Minibinder variants against a Bacillales acetyltransferase

The target was an acetyltransferase from Bacillales, or possibly one domain of it. Its binding site spanned helices, strands and the loops around them.

Target sequence: MVTVRRARQEDAEKLLLHTRQILHESENMLTVPEEFQATVEEERQWIIDHGRPGNLLMTAWSGEELAGVLNFTRKTRKKISHIGMFGISIKEKYCNQGIGKQLIGTCLEWAKEEPGIEKVCLEVFSHNERGIHLYKKMGFQEEGRRIRHVKNFDGSYSDELLMYVFVK

Starting minibinder, 81 residues: GPAEEFIRWLLKMIFETGRYDAAEVRRRIEDLTYEEVLEAYKFIKNELVALLHMDATELEDEIQMVKQAVEILEKKLEEMQ

Predicted complex (target, then binder):
Amino acid sequence: MVTVRRARQEDAEKLLLHTRQILHESENMLTVPEEFQATVEEERQWIIDHGRPGNLLMTAWSGEELAGVLNFTRKTRKKISHIGMFGISIKEKYCNQGIGKQLIGTCLEWAKEEPGIEKVCLEVFSHNERGIHLYKKMGFQEEGRRIRHVKNFDGSYSDELLMYVFVK
Amino acid sequence: GPAEEFIRWLLKMIFETGRYDAAEVRRRIEDLTYEEVLEAYKFIKNELVALLHMDATELEDEIQMVKQAVEILEKKLEEMQ
């Protein structure tokens, strides 16, 4: 049984290790492992900062193992402050178990209630078929595409899809 | 304080105006104490961590500017030790 909850400061080490694992095992991230140089204390501060209004940091747990993370950050400039963006990462062994739907569903319900948030956005690489399928199932629509925007390490190219959904 | 003023200025240059300039960063930190540079470093490093967690291509220019500012502050702290 998977439990979904907000991140806590005590989760900092597990969150850091999760992020490192995702960056090593996934071709769906822009950031590569050597580009992510955070300490446990810096990760803890990131958790604290996402406890503030307008932001959300959700974790999914299988027992004591961190299985997935969703981070939502609201845009701060006045003309775009009605928008938030999220990123989601799920360890490969936990994919296709409905965890993504749980995390995104929780995020969207929270965003509907959060004052001022109207539009939820994400970026996804075109080769991430699993992610795109899930987002469409959750109501997201494509609003833009950056052609051949990512050059993969094997030399192939992917587009980057810009997707959105309104919650108000 | 001086650290908060430096932080506010730097974030404005990176995120609002787009007029970030590494030479101006280096010049401004010369007037800060060790403690003020350390305070700015911790704040700006946390900003970098948050940006990296967003993993967004639309923020690449901001990520590079924040990363460079972190490196400048880090080098300054090493010099003042």

All structures, and every rise or fall in binding, came from computation and were not checked by experiment. Each design was made from, and compared with, the best binder so far, called the template. Changed residues were always the binder's.

1. The first design had glutamine in place of Glu16, phenylalanine in place of Val49 and lysine in place of His53. Glu16, in helix 1, had grazed target Arg77. In helix 3, Val49 had rested on target Ala38, while His53 had nestled against target Thr19, Phe36 and Trp46 and hydrogen-bonded to Glu43. Computed binding went down sharply. The complex could not be modelled reliably, and no single change could be blamed.

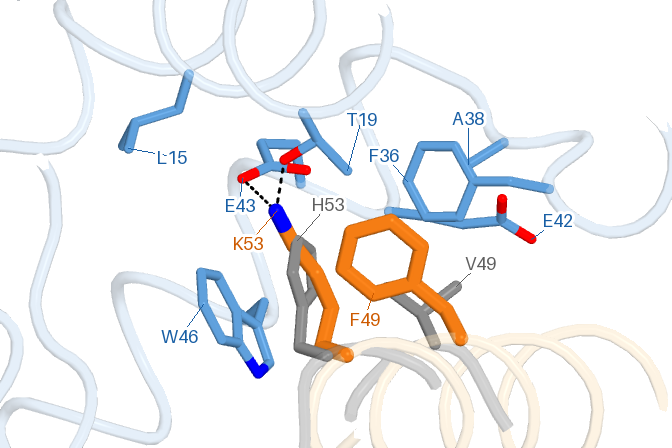
Lysine at 53 and phenylalanine at 49 are shown with target Phe36, Ala38, Glu43 and Trp46, with old side chains gray, new ones orange and target residues blue. Each close-up shows one of several predicted models, with close polar atoms joined by dashes; only those that persist from model to model count as bonds in the text.

2. Leucine went in place of Asp55, a loop residue that had lain against target Met29 and Leu30 and hydrogen-bonded to the Leu30 and Thr31 backbone and the Thr31 side chain. This was predicted to impair binding severely. No dependable binding mode emerged, probably because leucine, though similar in size, could not accept those hydrogen bonds.

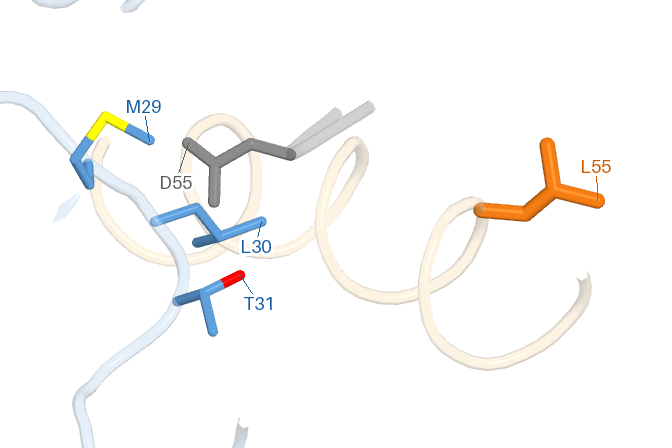
Leucine at 55, laid onto the template's pose, is shown with target Met29, Leu30 and Thr31.

3. This design put glutamate in place of Phe15, arginine in place of His53 and lysine in place of Asp55. Phe15, in helix 1, had brushed target Arg77; His53 had bonded to target Glu43, and Asp55 to target Leu30 and Thr31. Predicted binding was far weaker, with no trustworthy complex. Reversing the charge at 55 plausibly contributed, although the changes were not separated.

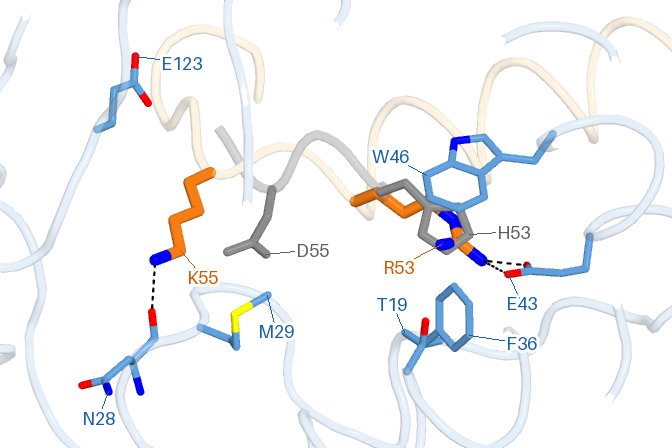
Arginine at 53 and lysine at 55 appear with target Met29, Phe36, Glu43 and Trp46.

4. Phenylalanine was tried in place of Met54, which had leaned on target Thr73 from the end of helix 3. Computed binding dropped steeply, and the binder could not be placed with confidence. A rigid ring may not have fitted where flexible methionine did.

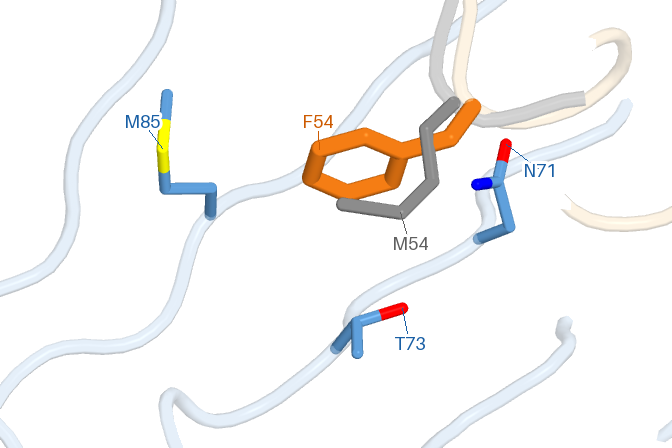
Phenylalanine at 54 is shown with target Asn71, Thr73 and Met85.

5. Serine went in place of Glu58. This loop glutamate had formed a salt bridge with target Lys75, touched target Met85 and bonded through its backbone to the like-charged target Glu123. The change was predicted to improve binding, and the design became the template. Serine kept the backbone bond and added a side-chain hydrogen bond to Glu123. Trading repulsion for that bond apparently outweighed losing the salt bridge.

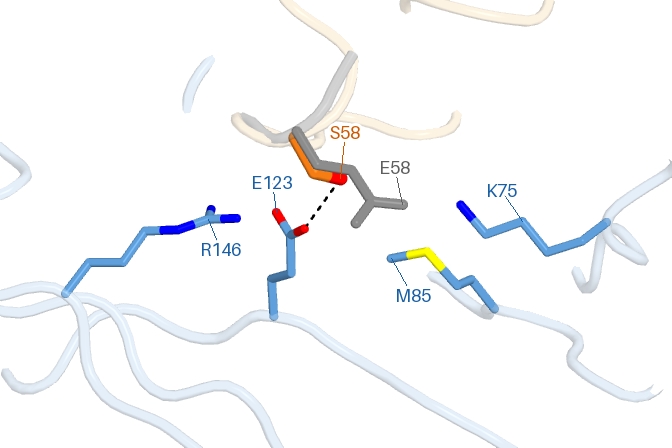
Serine at 58 appears with target Lys75, Met85 and Glu123.

6. With valine in place of Met54, the neighbour of target Thr73, the binder was predicted to bind more weakly. Valine only skimmed target Asn71 and Thr73, suggesting that its short, branched side chain lacked the necessary reach.

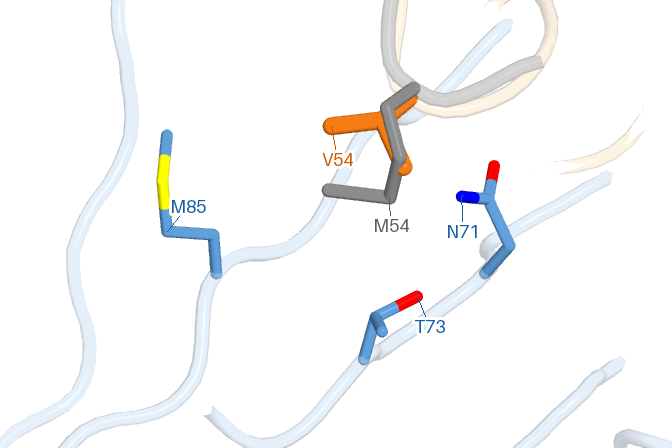
Valine at 54 is drawn with target Asn71, Thr73 and Met85.

7. Valine was put in place of His53, which had sat among target Thr19, Phe36 and Trp46 and bonded to Glu43. Computed binding fell a long way, leaving no reliable model of the complex. The likely cause was the loss of both a flat ring suited to aromatic neighbours and a hydrogen-bond donor.

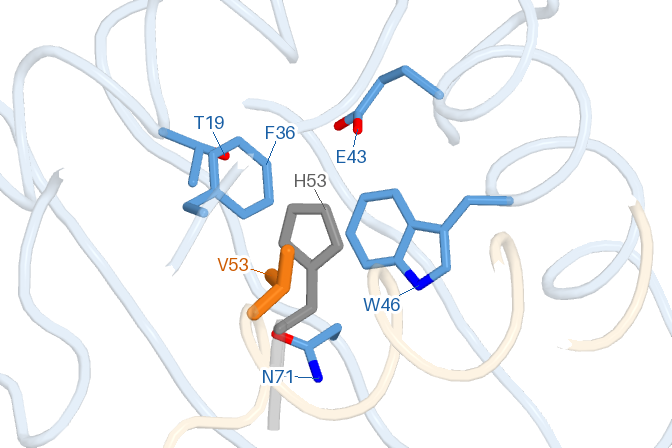
Valine at 53 is shown with target Thr19, Phe36, Glu43 and Trp46.

8. Alanine went in place of Val66, a helix 4 residue with no lasting target contact. Computed binding went up, and the change was carried forward alongside Ser58. Alanine made no consistent contact either, so the interface did not explain the gain.

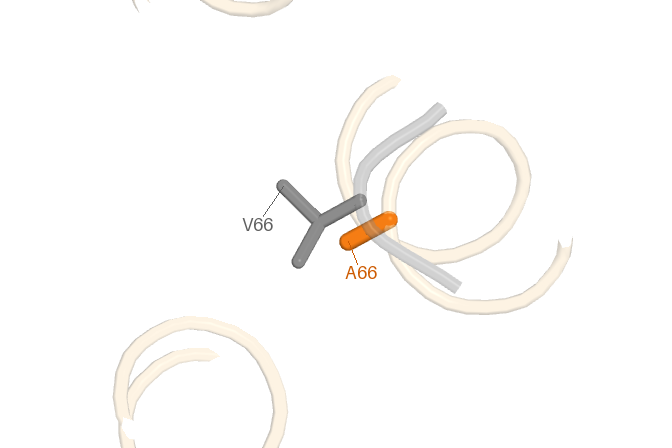
Alanine at 66 is shown, with no target residue near enough to draw.

9. This design had lysine in place of Ala56, a loop residue in light contact with target Leu30 and Glu123. It was inferior by the score. Lysine lay against target Met85 and Glu123 and hydrogen-bonded to the Phe86 backbone, but binder Met54 lost a contact it had with Met85 in the template. The long side chain may have disturbed the neighbouring fit.

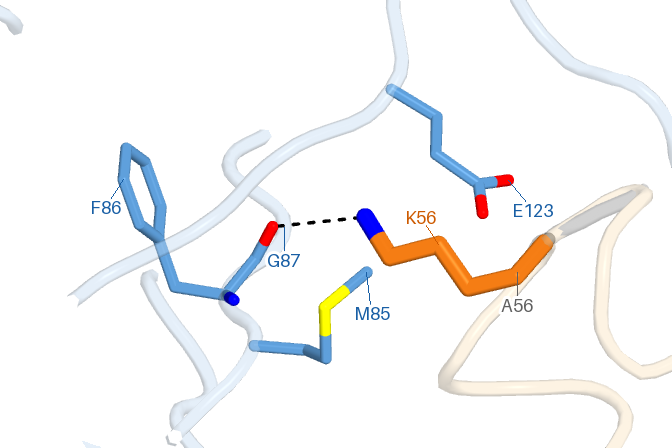
Lysine at 56 appears with target Met85, Phe86 and Glu123.

10. Aspartate in place of Asn46, isoleucine in place of His53 and tyrosine in place of Asp55 came together. Asn46, in helix 3, had touched target Gln45, while the other two had bonded to target Glu43 and to target Leu30 and Thr31, respectively. The combination was predicted to impair binding greatly and gave no credible arrangement. Losses at 53 and 55 were consistent with designs 7 and 2; the effect at 46 remained unknown.

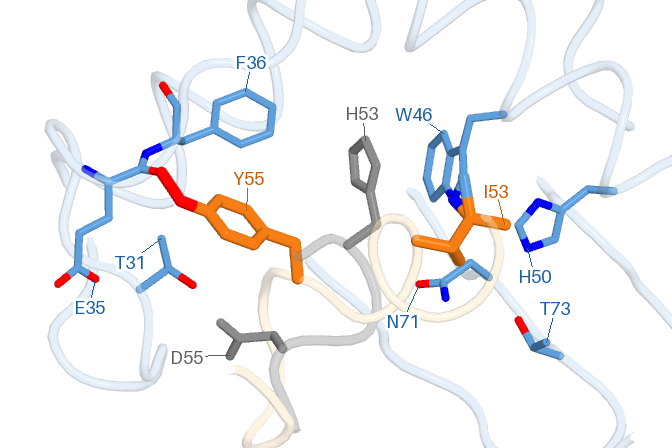
Tyrosine at 55 and isoleucine at 53 are drawn with target Thr31, Phe36 and Trp46.

11. Glutamine was tried in place of Ser58, whose backbone and side chain had both bonded to target Glu123. Computed binding went down. Glutamine kept both kinds of bond and also pressed against target Met85 and Glu123, suggesting that small size mattered here as well as the absence of negative charge.

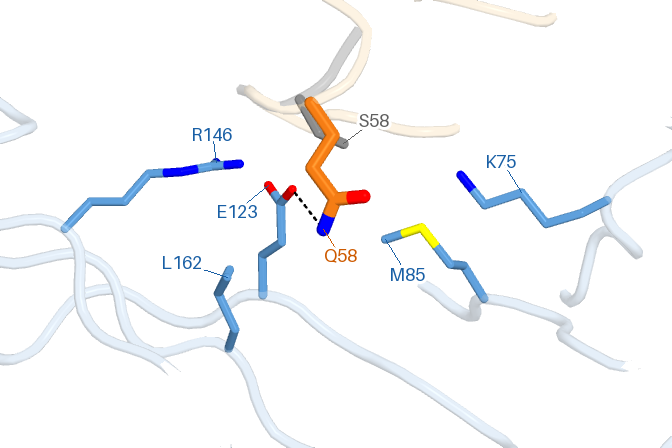
Glutamine at 58 is shown with target Lys75, Met85 and Glu123.

12. Glutamine went in place of Leu52, which had rested against target Phe36 from helix 3. The design was predicted to bind much more weakly. Glutamine still met Phe36 and gained a hydrogen bond to the target Glu35 backbone, but a polar amide was probably a poor substitute for hydrocarbon against that ring.

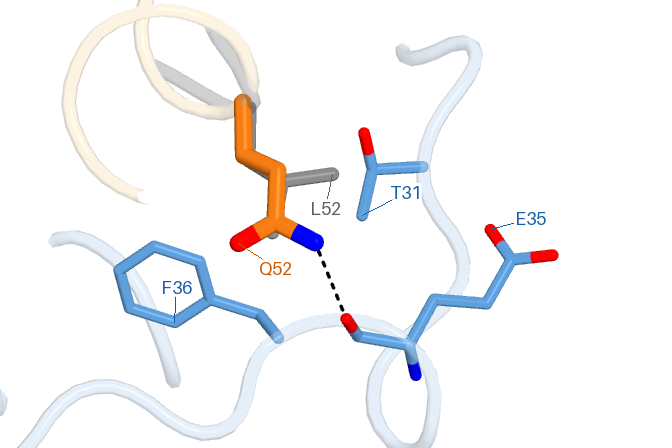
Glutamine at 52 appears with target Thr31, Glu35 and Phe36.

13. This design carried lysine in place of Glu16, isoleucine in place of Val49 and phenylalanine in place of Leu52. The old residues had met target Arg77 (faintly), Ala38 and Phe36, respectively. By the score it was inferior. Lys16 touched Arg77 and bonded to it through the backbone, bringing positive charges together. Ile49 added contact with target Glu42, and Phe52 with target Thr31 and Glu35. Either repulsion or crowding could have been responsible.

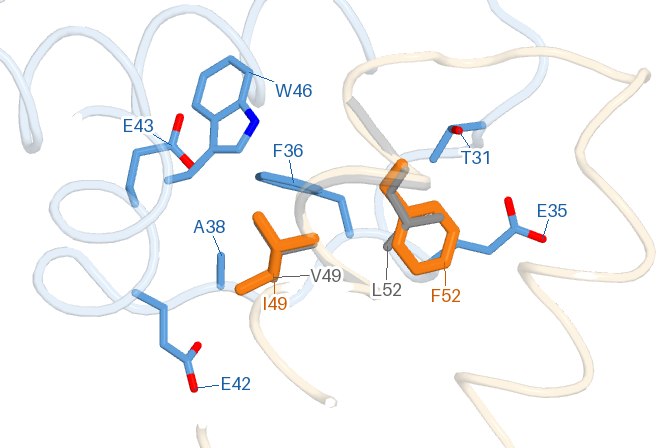
Isoleucine at 49 and phenylalanine at 52 are shown with target Glu35, Phe36, Ala38 and Glu42.

14. Arginine was put in place of Ala56, which had lightly touched target Leu30 and Glu123. A large fall in computed binding followed. Arginine contacted target Met85 and Glu123 and bonded to Thr73 and the Met85 backbone, but lay near the positive target Lys75. Binder Met54 lost its Met85 contact, and binder Thr57 a hydrogen bond to Glu123. As with lysine, bulk seemed to unsettle the neighbours, perhaps aggravated here by repulsion.

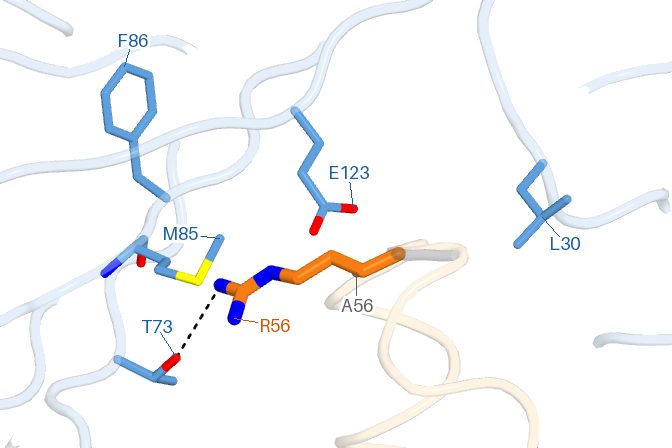
Arginine at 56 is drawn with target Thr73, Met85 and Glu123.

15. Phenylalanine in place of Val49, which had sat against target Ala38, was now tested alone. It was predicted to impair binding heavily. The ring reached target Phe36, Ala38, Glu42, Glu43 and Trp46, but binder Lys45 lost its hydrogen bond to the target Gln37 backbone. The extra bulk probably pushed helix 3 out of position.

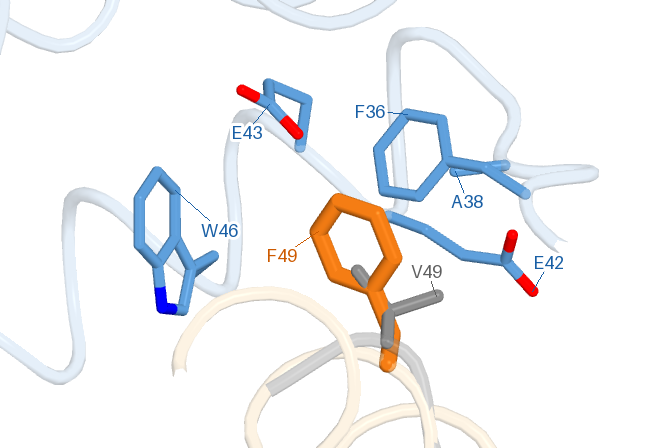
Phenylalanine at 49 appears with target Phe36, Ala38, Glu42 and Trp46.

16. This design had alanine in place of Glu47, leucine in place of Ala50 and tyrosine in place of Ile63. Ala50, in helix 3, had grazed target Trp46; Glu47 in that helix and Ile63 in helix 4 had no persistent target contact. It was predicted to bind more tightly and became the template. Leu50 brushed target Trp46, His50 and Thr73, and Tyr63 brushed target Glu35, while binder Met54 lost contact with target Met85. These faint contacts did not clearly explain the gain, and no change could be credited alone.

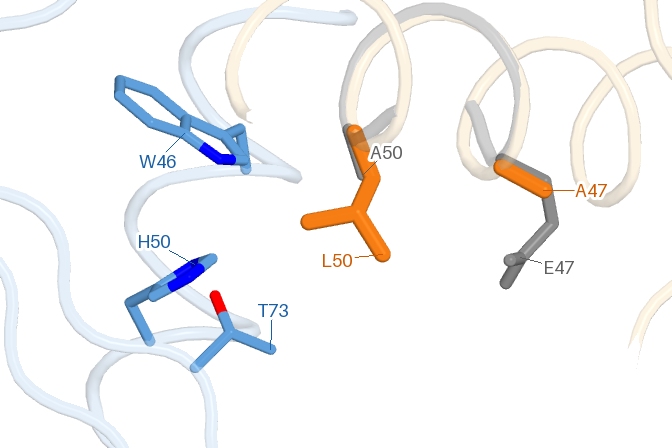
Leucine at 50 and alanine at 47 are shown with target Trp46, His50 and Thr73.

17. Tyrosine went in place of Thr57. This loop residue had lain against target Leu30, His149 and Glu160, hydrogen-bonding to Arg146 and Glu160 and, through its backbone, to Glu123. Computed binding went down greatly. Tyrosine kept the backbone bond and touched Arg146, His149 and Glu160, but the side-chain bonds and Leu30 contact disappeared, and binder Glu16 no longer rested on target Arg77. Its hydroxyl probably lay too far out to replace threonine's.

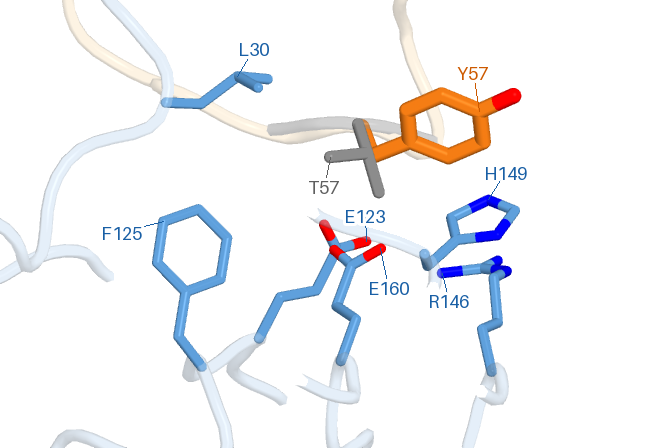
Tyrosine at 57 is drawn with target Glu123, Arg146, His149 and Glu160.

Design 16 was the best overall and was predicted to bind far more tightly than the starting binder. It carried Ala47, Leu50, Ser58, Tyr63 and Ala66.

Final sequence: GPAEEFIRWLLKMIFETGRYDAAEVRRRIEDLTYEEVLEAYKFIKNALVLLLHMDATSLEDEYQMAKQAVEILEKKLEEMQ

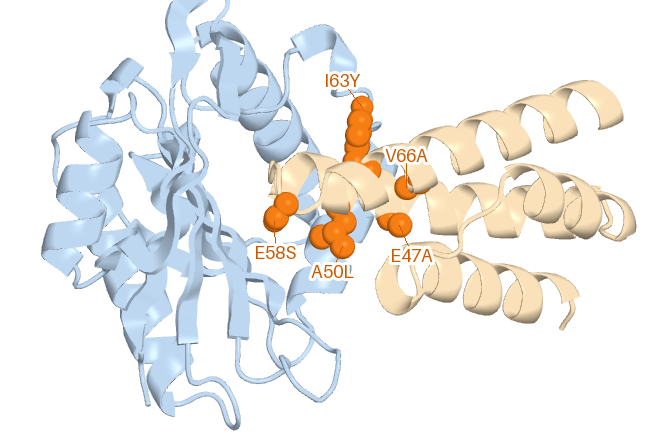
The whole final complex is shown with the target pale blue, the binder pale orange and side chains that differ from the start as orange spheres.

The predictions favored an interface carried by binder helix 3 and the loop after it. In the helix, they favored modest hydrophobic side chains at 49 and 52 against target Ala38 and Phe36, histidine at 53 to meet the target's aromatic rings and Glu43, and flexible methionine at 54 beside target Thr73. Binder Lys45, never varied, supplied a salt bridge to target Glu42. In the loop, they favored aspartate at 55 to bond with target Leu30 and Thr31, alanine at 56, and small hydroxyl side chains at 57 and 58 for target Arg146, Glu160 and Glu123.

They disfavored aromatic bulk at binder positions 49, 54 and 57, long positive side chains at 56, a polar amide at 52, aliphatic replacements at 53 and 55, valine at 54, and glutamate or glutamine at 58. Larger side chains often gained contacts while computed binding went down, so size and hydrogen-bond fit were better guides than added contact alone.